The target is a DUF86 domain-containing protein from Cyanophyceae, the cyanobacteria. The site of interest is a mostly helical surface that mixes hydrophobic side chains with polar and charged ones.

Target sequence, possibly one domain of the protein: MSLNRDYASVLDIDKAISHIIEYVEGYDRASFFQDSKTQSAVIYQIAIIGEATKRLSQEYRTKYPEIAWSLMAGMRDKLVHDYDNLDLERIWMTVSQAIPDLSNKLKPLLDEINQSWYIPE

Starting design, a 63-residue minibinder: MSLEEEYREVLRELERFLEEYEERLARGELGDEDSDERYENWIRYVEYTSRLRELARRIAAAQ

Predicted starting complex, target first:
Amino acid sequence: MSLNRDYASVLDIDKAISHIIEYVEGYDRASFFQDSKTQSAVIYQIAIIGEATKRLSQEYRTKYPEIAWSLMAGMRDKLVHDYDNLDLERIWMTVSQAIPDLSNKLKPLLDEINQSWYIPE
Amino acid sequence: MSLEEEYREVLRELERFLEEYEERLARGELGDEDSDERYENWIRYVEYTSRLRELARRIAAAQ
Repeated sequence: MSLNRDYASVLDIDKAISHIIEYVEGYDRASFFQDSKTQSAVIYQIAIIGEATKRLSQEYRTKYPEIAWSLMAGMRDKLVHDYDNLDLERIWMTVSQAIPDLSNKLKPLLDEINQSWYIPE
Repeated sequence: MSLEEEYREVLRELERFLEEYEERLARGELGDEDSDERYENWIRYVEYTSRLRELARRIAAAQ
């Protein structure tokens, strides 16, 4: 397992989070429910977060136990396997509640990467 | 029940939930074929953390 792979995965998660926050800026639940294009863009980013989480080494995950990595890996499973039966209320909960919370919890990880002089490929 | 007591109770529930989830995952009970259940557990986690965040805001506002 490579620390470079772990860093790349964290940066992928952060990038996807930043996209979601940008996409829903100024939205509320009602406007989100009416905008299928934004819904699709957000769902794609959520899937990226779940996949990037699955790539993290167990060693790296234990370094930051306050993040619920195993639960994050399940974030995309329903979205990928049953797109036609999506619960928009639950997607909105993820976007409006969990994503900002995760963004804040990633800050120490991003600080570590910046101090390591890691250069993403 | 005070806001602080309610916060501690919700936190205890979350900790129990996480322990049970991790045990089931370790036993292989939540594989890829169980994707609906893993997603439901993600949503339950979000509900717990949202409740804790709301209670924390209310506790801070009461000071």

The binder's first helix lies against target Ser70 and Leu71. Its second helix sets Trp42 among target Leu71, Met72, Met75, Thr94 and Ala98, with salt bridges nearby to target Lys78 and Arg90.

Every structure and binding outcome here is a computer prediction, not a measurement. Each variant makes swaps in the best binder so far, called the reference, and is compared with it.

## Variant 1: positions 22 and 38

Binder Glu22, in helix 1, hydrogen-bonds to target Ser70, while Arg38, in helix 2, grazes target Ser70 and Gly74. Is p.Glu22Gly with p.Arg38His a good idea or a bad one?

Prediction: A bad idea; computed binding drops sharply. No reliable pose emerges. Glycine cannot make the side-chain hydrogen bond and may loosen the helix, but either swap could be responsible.

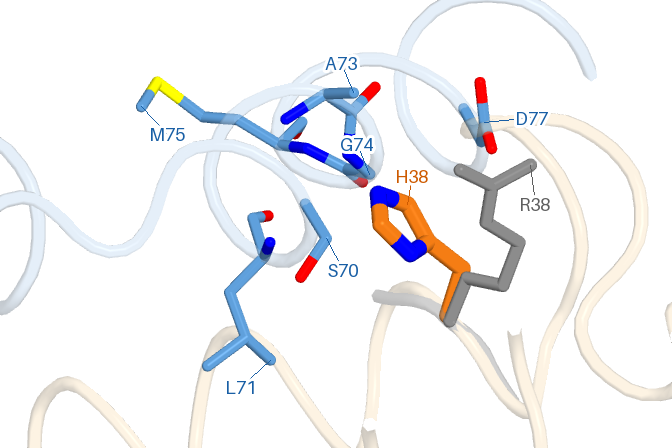
The p.Arg38His swap laid onto the reference pose, with the old side chain gray, the new one orange and target residues, including Ser70, Gly74 and Asp77, blue. Each close-up shows one of several predicted models, with close polar atoms joined by dashes; the text counts only contacts that most of the models share.

## Variant 2: position 49

Binder Thr49, in helix 2, has no lasting contact with the target. Does p.Thr49Val give the target a stronger partner?

Prediction: Yes, a much stronger modelled partner, and it becomes the reference. Val49 rests against target Asp101, while binder Arg53 trades a hydrogen bond to the backbone of target Gln97 for packing against that residue. Replacing a hydroxyl with a methyl may make position 49 easier to bury.

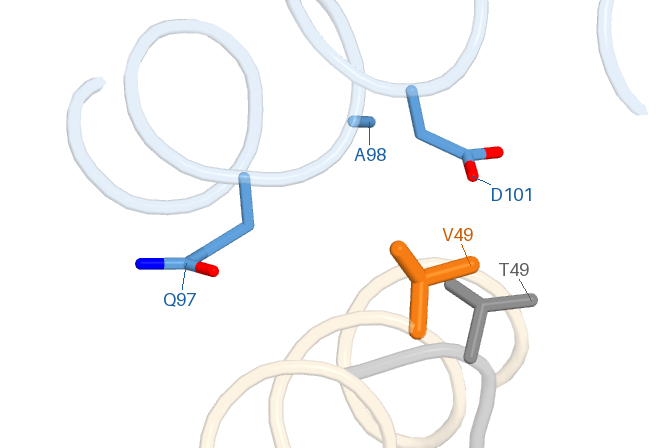
The p.Thr49Val swap beside target Gln97, Ala98 and Asp101.

## Variant 3: positions 21 and 43

Binder Tyr21, in helix 1, lies against target Ser70 and Leu71 and hydrogen-bonds to the serine's backbone. Ile43, in helix 2, leans on target Arg90. Do p.Tyr21Asp and p.Ile43Asp tend to improve or spoil binding?

Prediction: They are expected to spoil it badly. Asp21 still touches Leu71 and hydrogen-bonds to Ser70, and Asp43 forms a salt bridge with Arg90. These contacts probably cannot repay losing the ring and pulling two charges away from water.

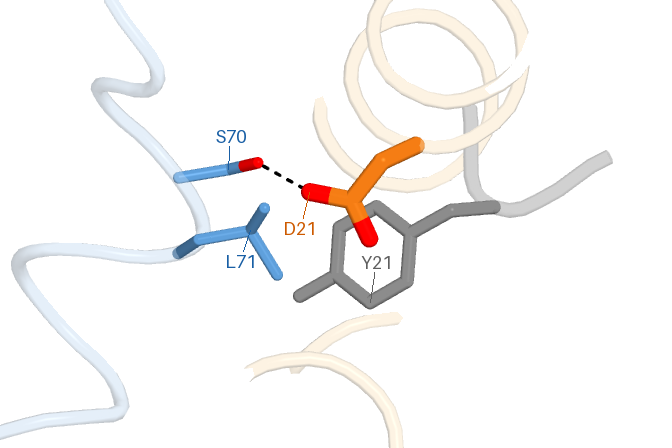
The p.Tyr21Asp swap beside target Ser70 and Leu71.

## Variant 4: positions 22 and 38

Binder Glu22 hydrogen-bonds to target Ser70, and binder Arg38 brushes target Gly74. Do p.Glu22Lys and p.Arg38Asn make the association less stable?

Prediction: Yes, the modelled association is far less stable. Lys22 only skims target Pro65, while Asn38 hydrogen-bonds to the Ser70 backbone. Both variants lacking Glu22 fare poorly, suggesting that it matters, although both also change position 38.

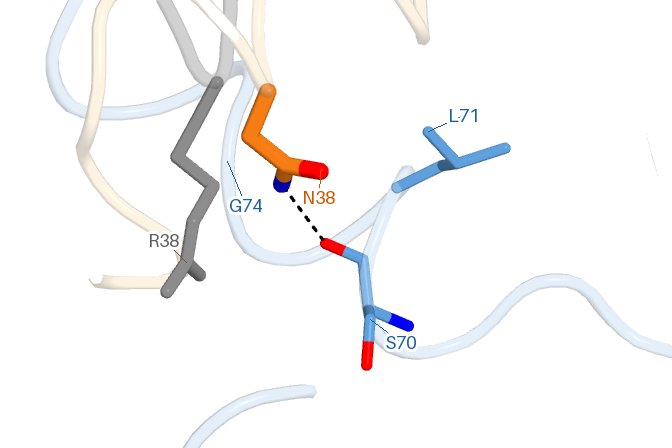
The p.Arg38Asn swap with target Ser70, Leu71 and Gly74.

## Variant 5: positions 34 and 53

In the binder's loop, Asp34 forms a salt bridge with target Lys54 and a backbone hydrogen bond to target Arg76. Arg53, in helix 2, touches and hydrogen-bonds to target Gln97. Is p.Asp34Tyr with p.Arg53Tyr a good move?

Prediction: A bad one; expected binding falls steeply. The binder cannot be placed with confidence. Two bulky, neutral rings may be poor substitutes for charged side chains with polar partners.

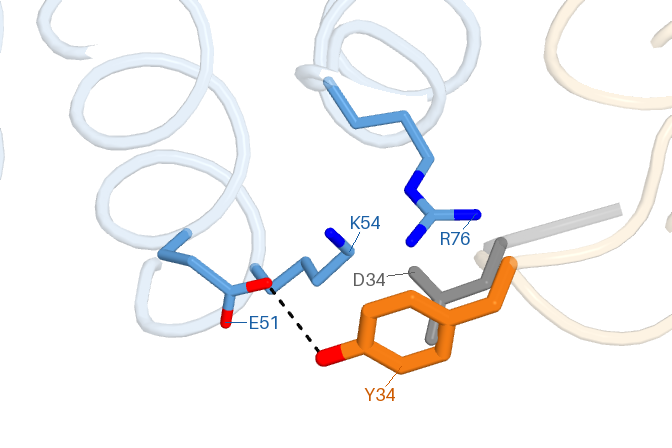
The p.Asp34Tyr swap with target Glu51, Lys54 and Arg76.

## Variant 6: positions 33 and 53

The binder's loop residue Glu33 rests on target Lys54 and Ala73, while its Arg53 holds target Gln97. Would p.Glu33His and p.Arg53Met make a stronger partner than the reference?

Prediction: No, a far weaker one is expected, with no dependable pose. Methionine cannot reproduce arginine's hydrogen bonding, a plausible cost, though the loop swap may also contribute.

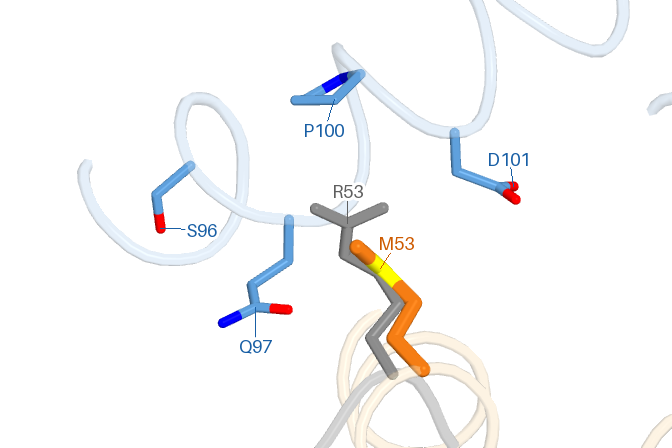
The p.Arg53Met swap with target Ser96, Gln97, Pro100 and Asp101.

## Variant 7: position 43

Binder Ile43 sits against target Arg90. Does p.Ile43Gly improve or spoil binding?

Prediction: It seems to do neither, and the reference stays. Gly43 hardly reaches Arg90, but binder Trp42 now touches that arginine and the backbone of binder Tyr39 hydrogen-bonds to it. These neighbours may compensate for the missing side chain.

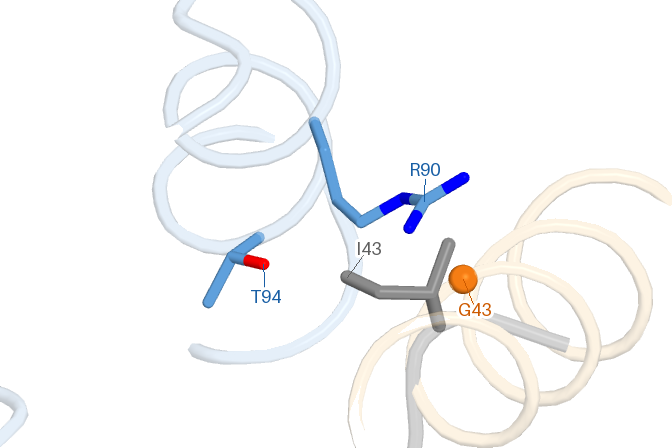
The p.Ile43Gly swap beside target Arg90 and Thr94.

## Variant 8: positions 39 and 46

Along binder helix 2, Tyr39 meets target Lys78, and Val46 nestles against target Met93 and Ala98. Do p.Tyr39Ile and p.Val46Leu destabilize the complex?

Prediction: Yes, its computed stability is much lower, and the pose is uncertain. Both replacements are hydrophobic, so shape may be the problem: isoleucine lacks tyrosine's reach, and leucine needs more room than valine.

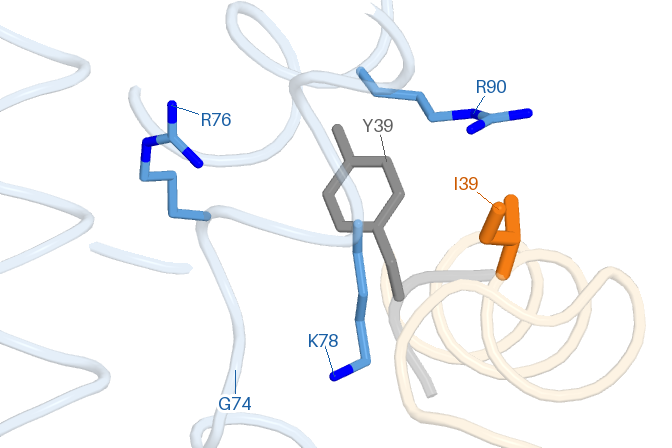
The p.Tyr39Ile swap with target Gly74, Arg76, Lys78 and Arg90.

## Variant 9: position 21

Binder Tyr21 covers target Ser70 and Leu71 and hydrogen-bonds to the Ser70 backbone. How about p.Tyr21Ile: good idea or bad?

Prediction: Bad; modelled binding drops. Ile21 keeps the Leu71 contact but loses Ser70, suggesting that hydrophobic packing is only part of tyrosine's job.

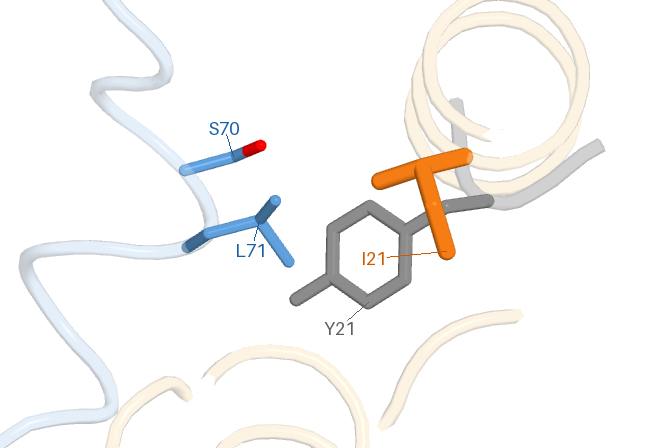
The p.Tyr21Ile swap beside target Ser70 and Leu71.

## Variant 10: position 53

Binder Arg53 both touches and hydrogen-bonds to target Gln97. Does p.Arg53Leu offer the target a stronger partner?

Prediction: No, a much weaker one is expected. Leu53 still touches Gln97, but the hydrogen bond is gone. This single swap points to a need for arginine's long, charged side chain, which also fits the tyrosine and methionine results.

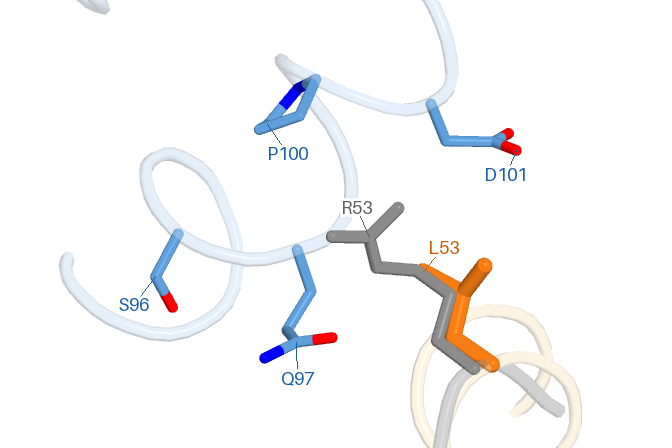
The p.Arg53Leu swap with target Ser96, Gln97, Pro100 and Asp101.

## Variant 11: positions 18 and 32

Binder Leu18, in helix 1, only just reaches target Ala68 and Leu71, and the binder's loop residue Asp32 has no consistent target contact. Are p.Leu18Phe and p.Asp32Glu likely to improve or spoil binding?

Prediction: They improve computed binding, and both enter the reference. Phe18 settles against Ala68 and Leu71, while Glu32 still lacks a steady partner. Elsewhere, binder Ser35 and Arg38 engage target Asp77, and binder Arg53 hydrogen-bonds to the backbone of target Ser96. The larger ring plausibly fills a gap, but neither swap is tested alone.

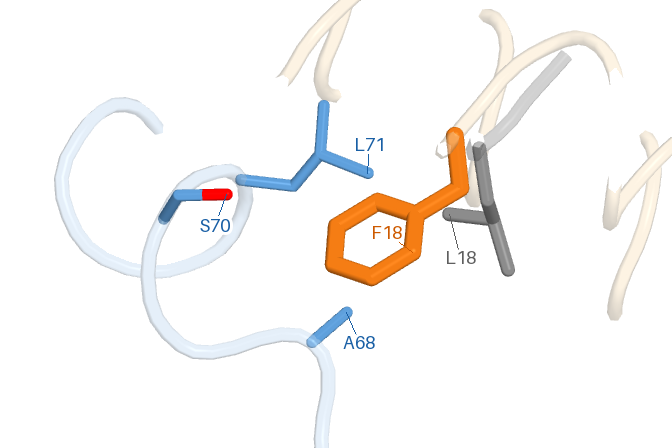
The p.Leu18Phe swap beside target Ala68, Ser70 and Leu71.

## Variant 12: positions 39 and 42

Binder Tyr39 now contacts target Met75, Lys78 and Leu79. Binder Trp42 spans the hydrophobic patch around target Leu71 and Met75 and hydrogen-bonds to target Thr94. Do p.Tyr39Val and p.Trp42Leu loosen the association?

Prediction: Yes, it is expected to be far less stable. No convincing pose appears. The smaller side chains probably leave the patch underfilled, and leucine has no ring NH to offer Thr94.

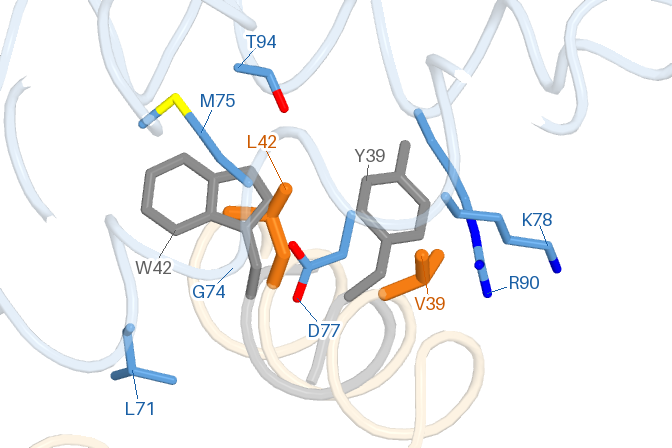
The p.Trp42Leu and p.Tyr39Val swaps laid onto the reference pose, with target Leu71, Met75, Lys78 and Thr94.

## Variant 13: positions 40 and 45

In binder helix 2, Glu40 forms a salt bridge with target Arg90, and Tyr45 lies on target Ala68 and Leu71. Is p.Glu40Gln with p.Tyr45Val good or bad for binding?

Prediction: Bad; modelled affinity plunges, leaving no trustworthy pose. The lost charge, the lost aromatic surface or both could explain it.

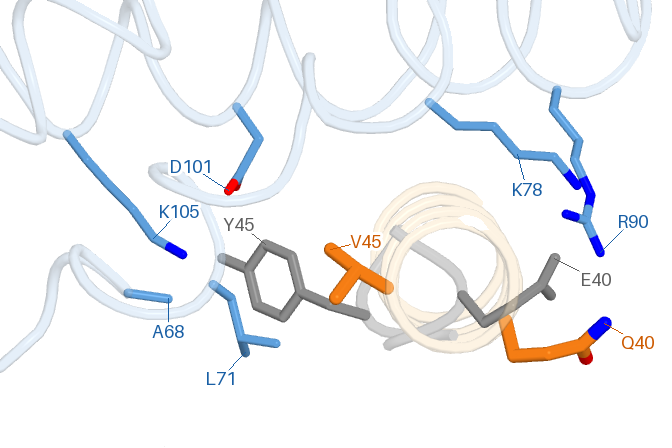
The p.Tyr45Val and p.Glu40Gln swaps laid onto the reference pose, with target Ala68, Leu71 and Arg90.

## Variant 14: positions 38 and 50

Binder Arg38 now forms a salt bridge with target Asp77, and Ser50, further along helix 2, touches target Gln97. Do p.Arg38Met and p.Ser50Ala yield a stronger partner?

Prediction: Yes, a stronger computed partner, which becomes the reference. Met38 lies against target Gly74, and Ala50 keeps the Gln97 contact. Binder Glu32 gains a salt bridge with target Lys54, though it also nears the negative Asp77. Methionine may suit the exposed surface at glycine, and alanine may steady the helix; their effects cannot be separated.

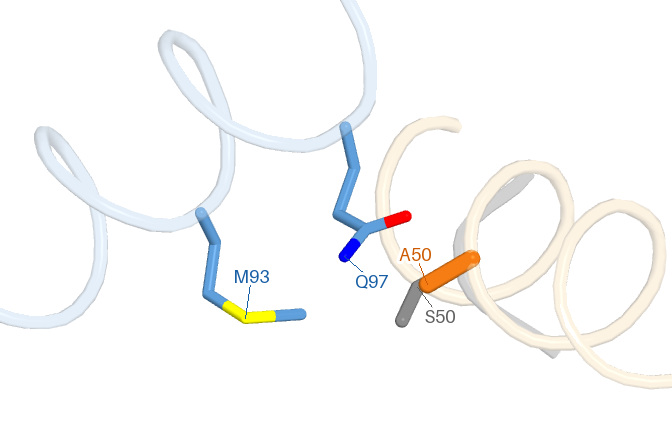
The p.Ser50Ala swap beside target Met93 and Gln97.

## Variant 15: positions 21 and 32

Binder Tyr21 holds target Ser70 and Leu71, while binder Glu32 pairs with target Lys54. Do p.Tyr21His and p.Glu32Gln tend to help or harm binding?

Prediction: They are expected to harm it. His21 touches Leu71 and hydrogen-bonds to Ser70, but no longer to its backbone, and Gln32 merely grazes target Asp77. The smaller ring and the missing salt bridge are both plausible costs.

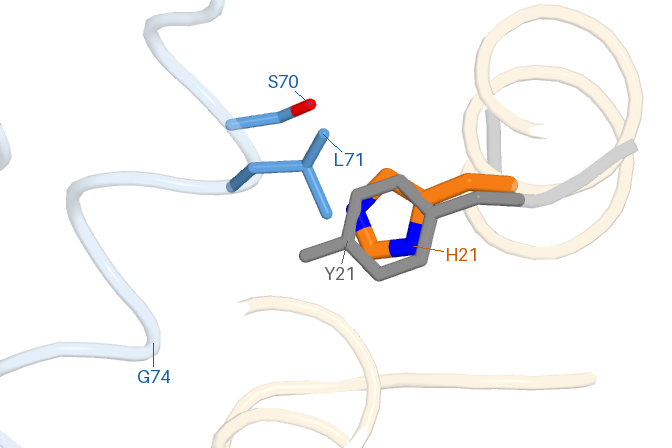
The p.Tyr21His swap with target Ser70, Leu71 and Gly74.

## Variant 16: positions 32 and 43

Binder Glu32 pairs with target Lys54 near Asp77, and binder Ile43 rests on target Arg90. Do p.Glu32Trp and p.Ile43Val make the complex less stable?

Prediction: Yes, modelled stability falls a long way. Trp32 lies on target Asp77 and His81, Val43 retains Arg90, and binder Phe17 loses target Leu71. Since position 43 tolerates glycine in an earlier reference, suspicion falls on the bulky tryptophan and the lost salt bridge.

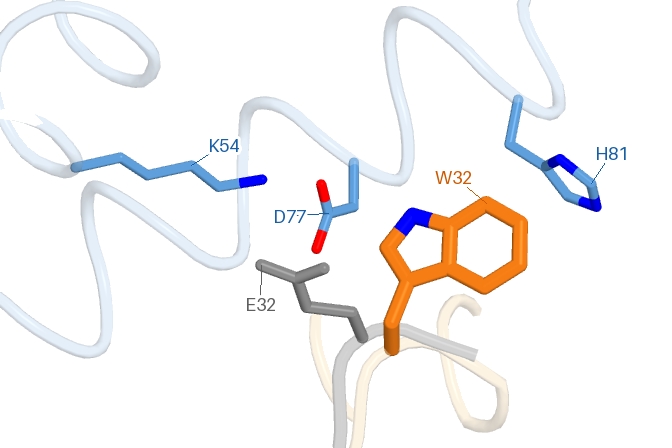
The p.Glu32Trp swap with target Lys54, Asp77 and His81.

## Variant 17: positions 21 and 33

Binder Tyr21 contacts target Ser70 and Leu71, whereas binder Glu33 now has no regular target partner. Is p.Tyr21Ile with p.Glu33Asp a good idea?

Prediction: No; expected binding drops. Ile21 again keeps only Leu71, Asp33 brushes target Asp77, and binder Glu32 switches from target Lys54 to Arg61. The result resembles p.Tyr21Ile alone, so losing tyrosine may be explanation enough.

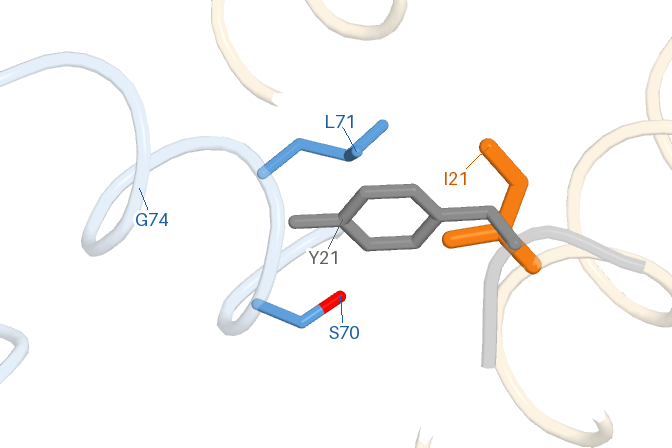
The p.Tyr21Ile swap with target Ser70, Leu71 and Gly74.

## Variant 18: position 45

Binder Tyr45 presses against target Ala68 and Leu71. Does p.Tyr45Met give the target a stronger partner?

Prediction: No, a far weaker one is expected. Without a reliable pose, contacts cannot explain why. Together with the valine variant, the result suggests that this spot needs a broad, rigid ring.

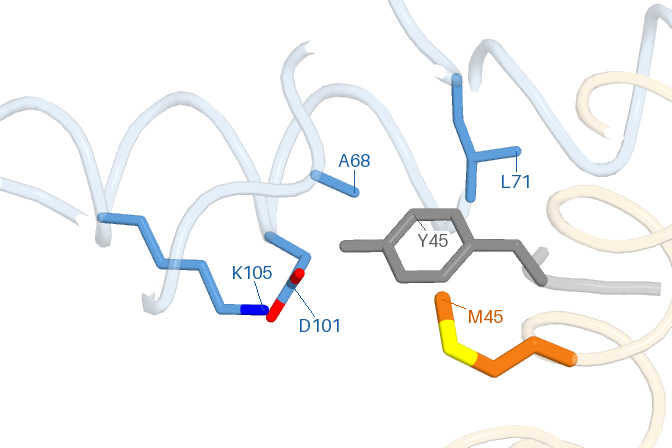
The p.Tyr45Met swap with target Ala68, Leu71, Asp101 and Lys105.

## What the target wants

The best design is variant 14, carrying p.Leu18Phe, p.Asp32Glu, p.Arg38Met, p.Thr49Val and p.Ser50Ala. It is predicted to bind far better than the starting design, with a confidently modelled interface.

Final sequence: MSLEEEYREVLRELERFFEEYEERLARGELGEEDSDEMYENWIRYVEYVARLRELARRIAAAQ

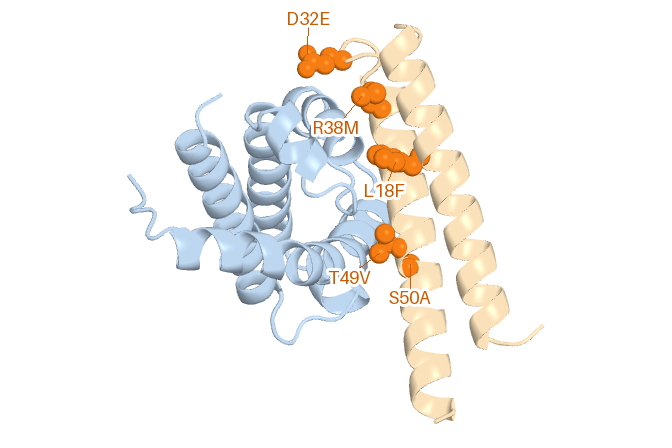
The whole final complex, with the target pale blue, the binder pale orange and side chains that differ from the start as orange spheres.

The predictions favor aromatic side chains around target Leu71, supplied by binder Phe17, Phe18, Tyr21, Trp42 and Tyr45. Tyr21 and Trp42 add hydrogen bonds to target Ser70 and Thr94. Single swaps support the two tyrosines most directly.

Toward target Gln97 and Asp101, they favor compact nonpolar side chains at binder positions 46, 49 and 50, most clearly Val49, followed by a hydrogen-bonding Arg53. Paired swaps give more tentative support to binder Met38 and Tyr39, and to binder Glu22, Glu32 and Glu40 facing target Ser70, Lys54 and Arg90, respectively. Binder position 43 can shed its side chain with little predicted change.

The predictions argue against shrinking the aromatic residues, making position 53 hydrophobic, or trading packing for charge just because a new salt bridge becomes possible.